# Editing a nanobody against a Marinobacterium anti-anti-sigma factor

The target was an anti-anti-sigma factor from Marinobacterium.

Target sequence: MGLEIKQDNTTAFVGVQDEMTIYTVALHWDQLSPLLAQVKAMELDLSAVTEIDSAGVQLLLALKQESTRLHNRFELCRPNDGVVELLQLLRLEQALPVAAGVSGQEAVCNG

Starting nanobody, numbered sequentially along the chain: DVQLVESGGGLVQPGGSLRLSCAASESISSIILLAWYRQGPGEQRELVAVINSEGSTIYADSVKGRFTISRDNAKNMVYLLMSNLRPEDTAVYYCNRDRFSPWGQGTQVTVSS

Predicted structure:
């Protein structure tokens, strides 16, 4: 329902298809945190996120911190306008770097 | 893992003030976002205030102008200063770095006339 997950031996490709809010992030963590132990990289596509609040941002930070602990690559891809606005309001662009200025129509994970 | 323990709740009259404290078991200097949540009787838990490592804050509309979140990384403490309290602020208040870890016991705030 909320996450679209594809993976190979090295990388998990995750698309968030629902809200990232206080009501959903515990389920997302339960699904995603075991994947971090199985792969060397996670690429999280945020283009289809329907709503995000500060709990959603805490999830992103937790995934990044756990990826760093495991020495895994973690990338945020294609954040939509709602995600970008919230990261800017919280002044987290440096802590959670994403491709510049993208709103659905511009490439994000092509680095 | 960092454990966060809430304290400072109590019974106050409407219009009163109260400061909640959240003590961390380890350094919080590396924790980017820290937050206060609350859950009123029969309600779902809601976000109250968030503070980042640089001191930037966001508040729920219902508490804006009345509540102040702060953090003291040297003391490993997060605070919520609540002023002009209203009966609808009655809730168990929780401090957390994320929504998906086990919650602590919280601290009860009761605002009654």
């Amino acid at each position: 329902m909320g996450l679209e997950i594809k993976q190979d031996n090295t990388t998990a490709f995750v698309g968030v298809q629902d809200e990232m809010t206080i009501y959903t992030v515990a389920l997302h963590w339960d699904q995603l945190s075991p994947l971090l132990a199985q792969v060397k990289a996670m690429e999280l596509d945020l283009s289809a996120v329907t709503e995000i609040d500060s709990a959603g941002v805490q999830l992103l930070l937790a995934l990044k911190q756990e990826s760093t602990r495991l020495h895994n690559r973690f990338e945020l891809c294609r954040p939509n306008d709602g995600v970008v606005e919230l990261l800017q309001l919280l002044r987290l662009e440096q802590a959670l770097p994403v491709a510049a200025g993208v709103s659905g129509q511009e490439a994000v994970c092509n680095g | 893992d960092v454990q966060l323990v809430e304290s400072g709740g109590g019974l106050v009259q409407p219009g009163g003030s109260l400061r909640l404290s959240c003590a961390a078991s380890e350094s919080i200097s590396s924790i980017i976002l820290l937050a206060w949540y609350r859950q009123g009787p029969g309600e779902q838990r809601e976000l109250v205030a968030v503070i980042n490592s640089e001191g930037s804050t966001i508040y729920a509309d219902s508490v804006k102008g009345r509540f102040t979140i702060s953090r003291d990384n040297a003391k490993n403490m997060v605070y919520l200063l609540m002023s002009n309290l209203r009966p609808e602020d009655t809730a168990v208040y929780y401090c957390n770095r994320d929504r998906f870890s086990p919650w602590g016991q919280g601290t009860q705030v009761t605002v009654s006339s």

All structures and binding effects here were computed, so however plausible they look, they are predictions and not measurements.

## I32W

The I32W candidate showed poorer predicted binding than the starting design. Neither settled into a reliable pose, so no contact explained the cost of this larger ring in CDR1. The starting design remained the incumbent.

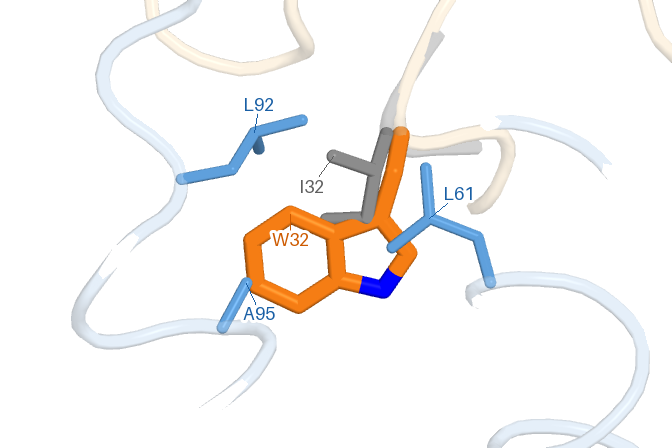
I32W near target Leu61, Leu92 and Ala95, with the old side chain gray, the new one orange and target residues blue. These views use one predicted model apiece and draw its polar contacts as dashes; the text counts only contacts that most of the models share.

## I32L/S56W

For I32L/S56W, predicted affinity held about steady. The candidate combined a conservative CDR1 swap with a bulky aromatic in CDR2, but its placement on the target was as uncertain as before. Neither edit was kept.

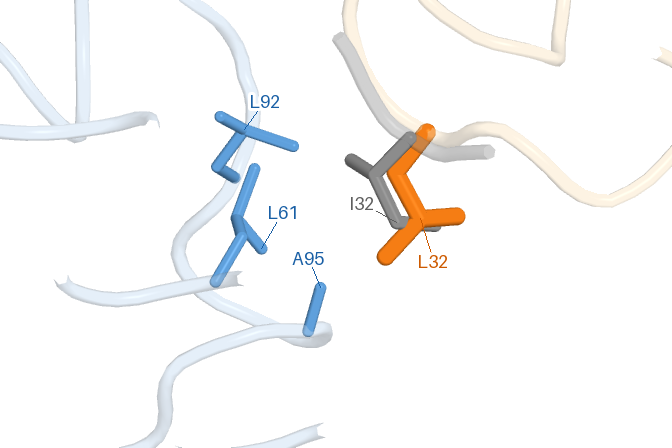
I32L beside target Leu61, Leu92 and Ala95.

## R99I

Predicted binding after R99I was stronger. With Arg99 in CDR3, the nanobody had no dependable pose; with Ile99 it had one, and the new side chain rested against target Val25 and Ala55. Those small nonpolar residues probably suited a compact hydrocarbon better than a long, charged arginine, which is costly to bury. This candidate became the incumbent.

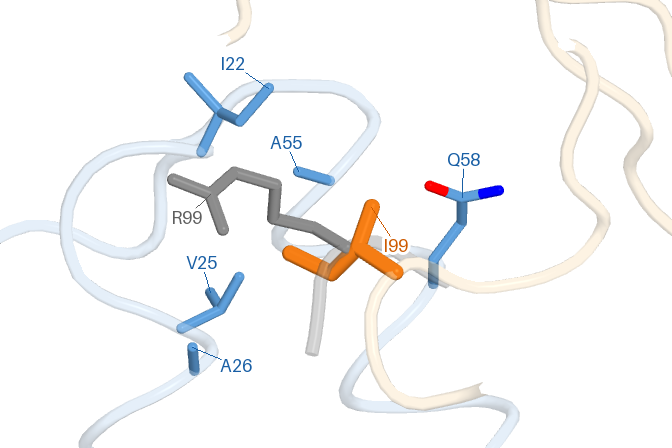
R99I with target Ile22, Val25, Ala26, Ala55 and Gln58.

## I32L/I58R

The modelled interface for I32L/I58R was likely about as good as the incumbent's. In CDR1, Leu32 lay against target Leu61 just as Ile32 had. In CDR2, Ile58 had contacted target Leu89 and Leu90, whereas Arg58 contacted Leu86 and Leu89. Arginine's hydrocarbon stem may have stood in for isoleucine. The pair was not carried forward.

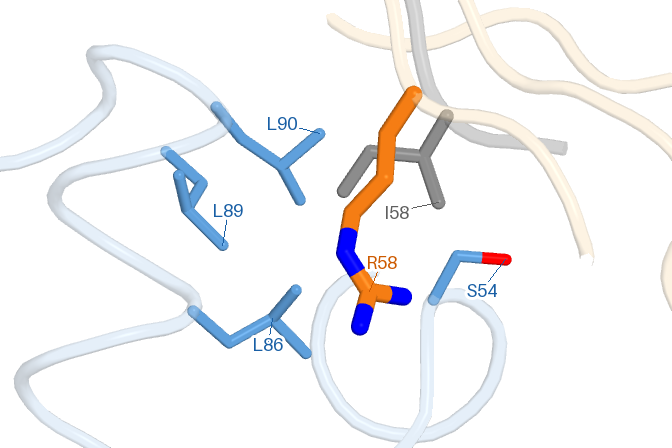
I58R with target Ser54, Leu86, Leu89 and Leu90.

## N52D

The N52D candidate's predicted affinity sank below the incumbent's. Asn52 in CDR2 had formed a hydrogen bond to the backbone of target Leu90, and with Asp52 the pose became uncertain. Aspartate is about the same size, so a negative charge close to that backbone was a plausible culprit. The edit was dropped.

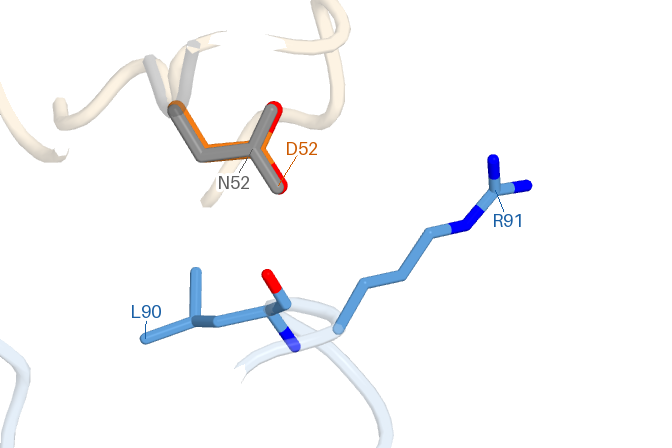
N52D next to target Leu90 and Arg91.

## V50H

The V50H candidate lost affinity in the prediction. Val50 in CDR2 had sat against target Ser54, but the histidine version could not be placed reliably. A larger, polar ring may have fitted badly at this close approach, and valine stayed.

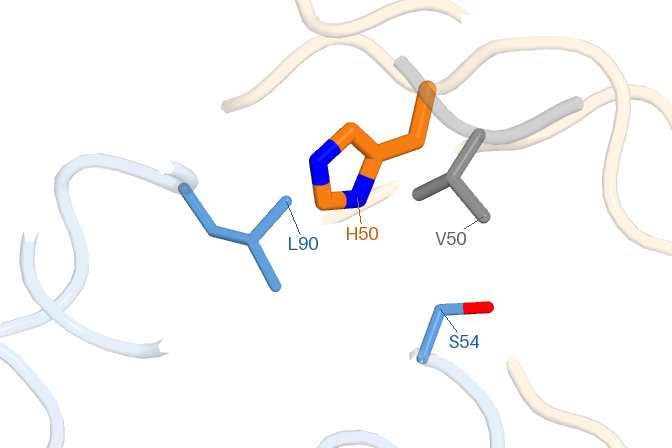
V50H near target Ser54 and Leu90.

## S56D

The S56D candidate showed essentially unchanged predicted binding. Ser56 in CDR2 had only grazed target Leu89 and Arg91, while Asp56 lay against Arg91 and formed a salt bridge with it. Binder Gln44 and Asn96 also gained hydrogen bonds to target Tyr23 and Gln58, respectively. Polar contacts often do little more than repay the cost of displacing water, which may explain the tie. The incumbent stood.

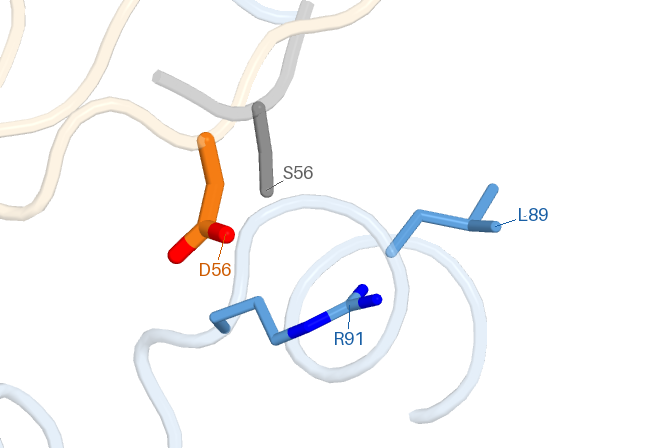
S56D with target Leu89 and Arg91.

## L33V/V50I

For L33V/V50I, computed affinity declined. Leu33 in CDR1 had nestled among target Val57, Leu61, Leu90 and Leu92, and binder Val50 had met target Ser54. The candidate had no trustworthy pose. Shortening one side chain could have left a gap and lengthening the other could have caused crowding, but the effects could not be separated. Both edits were discarded.

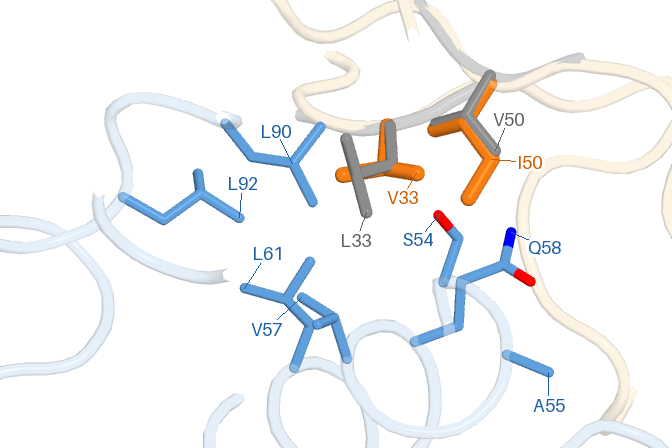
L33V/V50I laid onto the earlier design's pose, with target Ser54, Val57, Leu61 and Leu90 among the residues drawn.

## L33F

Predicted binding after L33F was much weaker. Leucine's contacts with target Val57, Leu61, Leu90 and Leu92 gave way to an uncertain pose. Phenylalanine is also hydrophobic, so this patch seemed to care about shape and size as well as greasiness. Leu33 was retained.

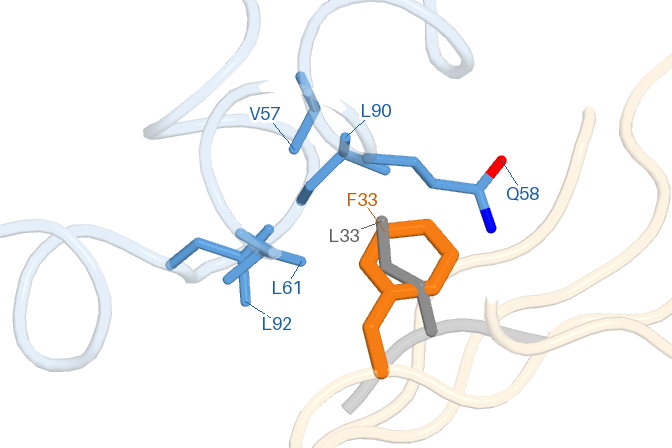
L33F among target Val57, Gln58, Leu61, Leu90 and Leu92.

## L33R

The modelled interface for L33R was likely far worse than the incumbent's. Again, no convincing pose emerged. In leucine's place, arginine would have brought a charge into a cluster of nonpolar target side chains, an unfavorable exchange for contact with water. The edit was set aside.

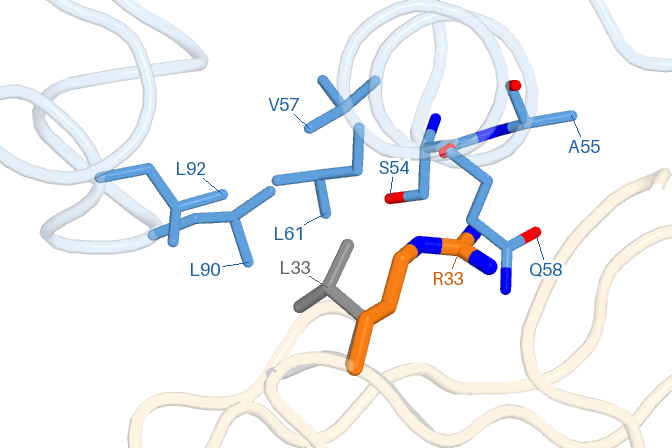
L33R laid onto the earlier design's pose, with target Val57, Leu61, Leu90 and Leu92 among the residues drawn.

## F100I

The F100I candidate's predicted affinity stayed roughly level with the incumbent's. Phe100 in CDR3 had spanned target Val25, Ala26, Trp29, Leu59 and Ala62. Ile100 kept only Trp29, while binder Leu33 picked up a contact with target Gln58. The contacts did not fully explain why so much lost packing cost so little. Phe100 stayed.

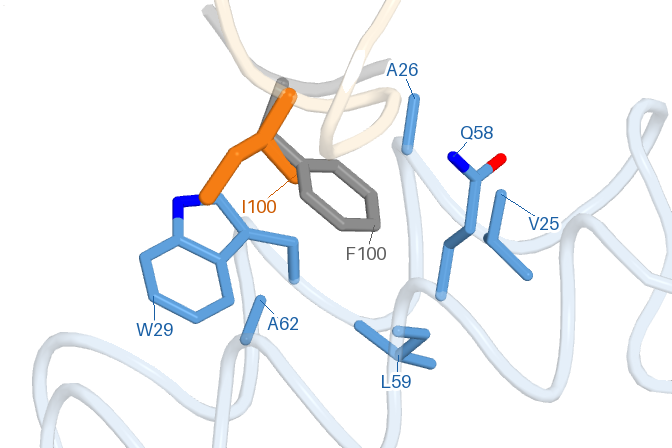
F100I with target Val25, Ala26, Trp29, Gln58, Leu59 and Ala62.

## L33A/S56G

The L33A/S56G candidate lost a great deal of predicted affinity. It also had no reliable pose. Alanine would have removed most of the side chain that met the target's valine and leucines, while glycine replaced a serine that had scarcely reached target Leu89 and Arg91. The earlier results made binder position 33 the likelier cause, though a more flexible CDR2 could have contributed. Neither edit was kept.

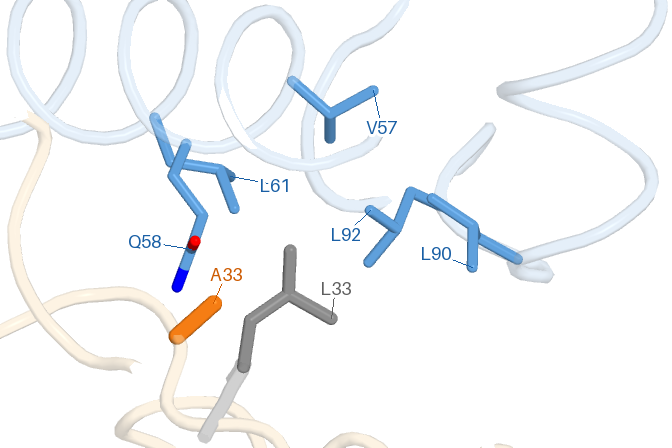
L33A with target Val57, Gln58, Leu61, Leu90 and Leu92.

## I58D

The I58D candidate showed better predicted binding. Binder Asp58 kept isoleucine's contact with target Leu89 but gave up Leu90, which binder Ser56 now met. In CDR3, Asp98 gained a contact with target Gln58, and Ile99 gained one with target Ala26.

Aspartate is no natural partner for leucine, so the benefit may have come from a small resettling of the whole interface. Together with the earlier arginine candidate, this suggested that binder position 58 did not need to be hydrophobic. The new incumbent carried I58D/R99I.

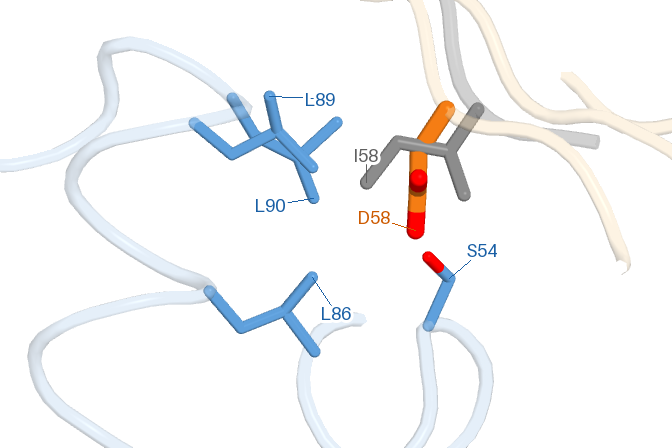
I58D with target Ser54, Leu86, Leu89 and Leu90.

## N96Y/I99V

For N96Y/I99V, predicted affinity declined sharply. In CDR3, Asn96 had only brushed target Gln58, whereas Tyr96 pressed against Ile22, Ala55 and Gln58. Binder Val99 kept target Val25, but traded Ile22 and Ala26 for Trp29.

Binder Tyr37 lost its hydrogen bond to target Gln58 and formed others to Ser54 and the Ala55 backbone. The backbone of binder Leu33 now bonded to Gln58, while binder Ser56 and Asp98 lost their packing on target Leu90 and Gln58. The added contacts seemed to come at the price of a better arrangement, though neither edit could be blamed alone. Both were dropped.

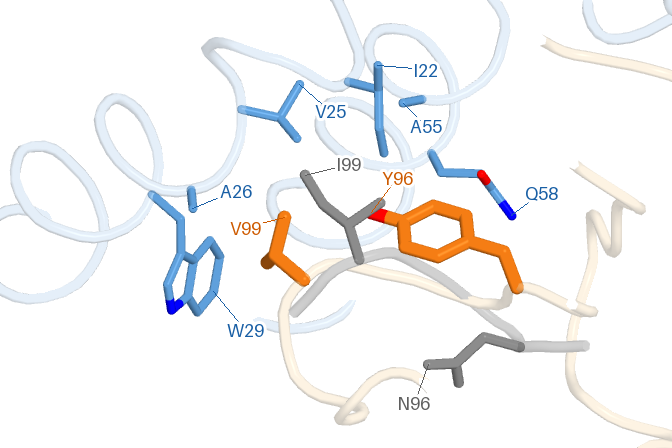
N96Y/I99V with target Ile22, Val25, Ala26, Trp29, Ala55 and Gln58.

## R97M/F100R

Predicted binding after R97M/F100R was weaker. In CDR3, the backbone of Arg97 had hydrogen-bonded to target Gln58, which Met97 hardly reached. Binder Arg100 kept target Trp29 and Ala62 and added a hydrogen bond to Gln65, but gave up Val25 and Leu59.

Binder Ile99 spread onto target Trp29, Gln58 and Leu59, while binder Leu33, Ser56 and Asp98 lost contact with target Leu92, Leu90 and Gln58, respectively. Methionine offers the same backbone groups as arginine, so the missing bond suggested that the loop had shifted. The incumbent stayed.

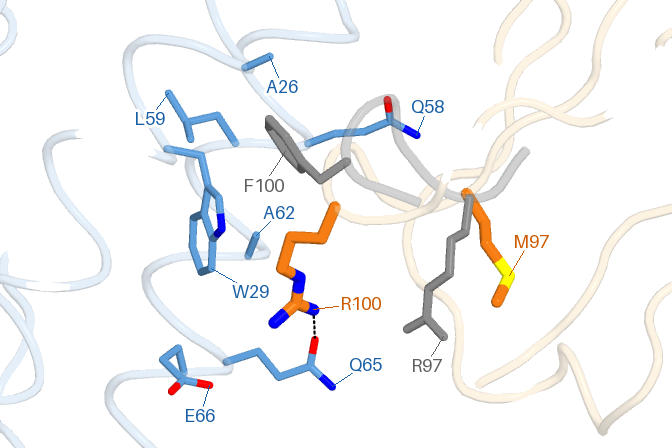
R97M/F100R with target Trp29, Gln58, Leu59, Ala62 and Gln65 among the residues drawn.

## D58W/F100Y

The modelled interface for D58W/F100Y was likely much worse than the incumbent's. Binder Asp58 had touched target Leu89, and binder Phe100 had covered target Val25, Trp29, Leu59 and Ala62; the candidate's pose was unresolved. Tryptophan's bulk, tyrosine's hydroxyl in a nonpolar spot, or both could have been responsible. Neither edit was adopted.

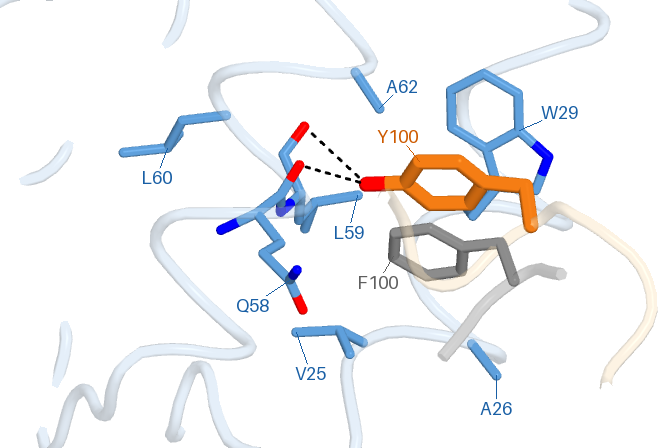
F100Y with target Val25, Trp29, Leu59 and Ala62 among the residues drawn.

## T57P/N96L

The T57P/N96L candidate's computed affinity fell below the incumbent's. Thr57 in CDR2 had skimmed target Leu89 and Leu90, but Pro57 made no lasting contact. Binder Leu96, like Asn96, only just reached target Gln58.

Binder Ile32 gained target Ala95, while binder Leu33 lost target Leu92 and binder Ser56 lost target Leu90 and Arg91. Proline's restricted backbone may have reshaped CDR2, although it was not tested alone. The pair was discarded.

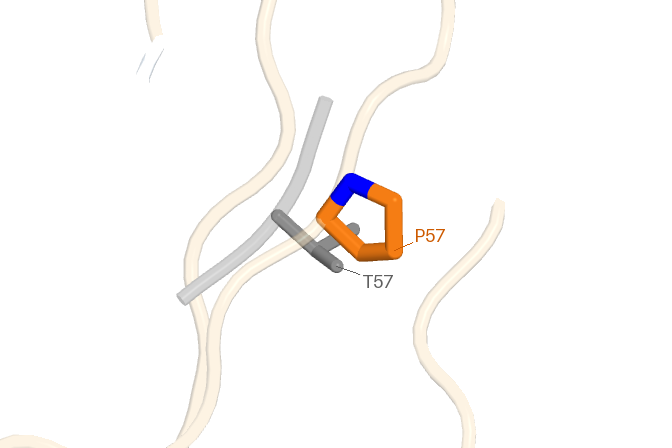
T57P, with no target residue close enough to be drawn.

## N52S/S53N

The N52S/S53N candidate gained a large amount of predicted affinity. In CDR2, Asn52's hydrogen bond to the backbone of target Leu90 gave way to a glancing contact from Ser52. Binder position 53 made no persistent contact with either side chain. Binder Leu33 also lost target Leu92, and binder Ser56 lost target Arg91.

These contacts did not explain the gain. A better loop conformation was one possibility, but neither edit could be credited alone. The Asn52 bond was evidently dispensable, which fitted the idea that charge had been the trouble with N52D. This candidate became the incumbent.

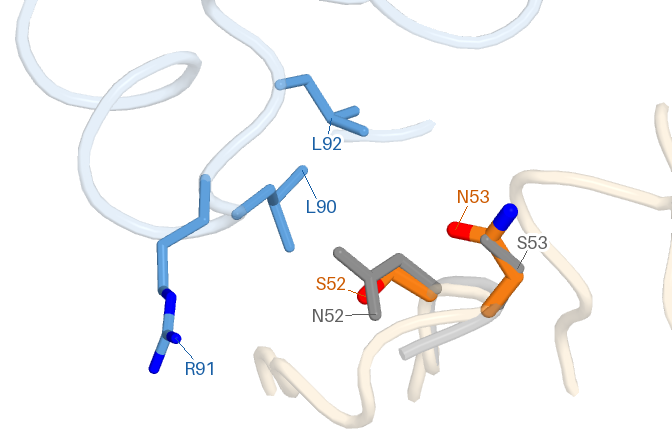
N52S/S53N near target Leu90, Arg91 and Leu92.

## The resulting design

The best design overall carried N52S/S53N/I58D/R99I. It had a confidently modelled interface and was predicted to bind far better than the start.

Final sequence: DVQLVESGGGLVQPGGSLRLSCAASESISSIILLAWYRQGPGEQRELVAVISNEGSTDYADSVKGRFTISRDNAKNMVYLLMSNLRPEDTAVYYCNRDIFSPWGQGTQVTVSS

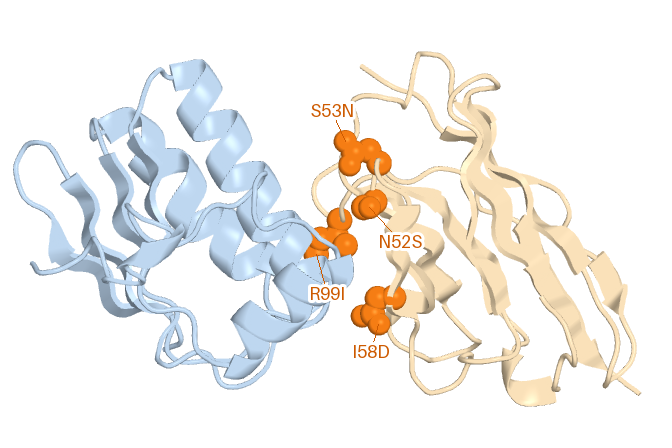
The whole final complex, with the target pale blue, the binder pale orange and side chains that differ from the start as orange spheres.

## What this target wants from a binder

The predictions favored nonpolar side chains against the target's largely helical face. In CDR3, Ile99 covered target Ile22, Val25 and Ala26, and Phe100 covered target Val25, Ala26, Trp29, Leu59 and Ala62, although isoleucine served about as well at 100. In CDR1, Ile32 met target Leu61, and Leu33 met target Val57, Gln58 and Leu61. Every candidate that replaced Leu33 fared worse.

Target Gln58 was the polar hub, hydrogen-bonding to framework Tyr37 and the binder's Arg97 backbone while packing against binder Asp98. Binder Tyr37 also met target Ile22, binder Gln44 met target Tyr23, and binder Leu47 and Val50 met target Ser54.

Near target Leu89 and Leu90, the predictions favored small polar CDR2 residues: Ser52 paired with Asn53, Asp58 against Leu89, and Ser56 packing on Leu90 and bonding to its backbone.

The models argued against arginine at binder position 99, arginine or phenylalanine at 33, histidine at 50 and aspartate at 52. Bulk at 58 or 96 and proline at 57 were suspect too, but only from paired edits. Extra contacts, even a salt bridge to target Arg91, did not reliably improve predicted binding.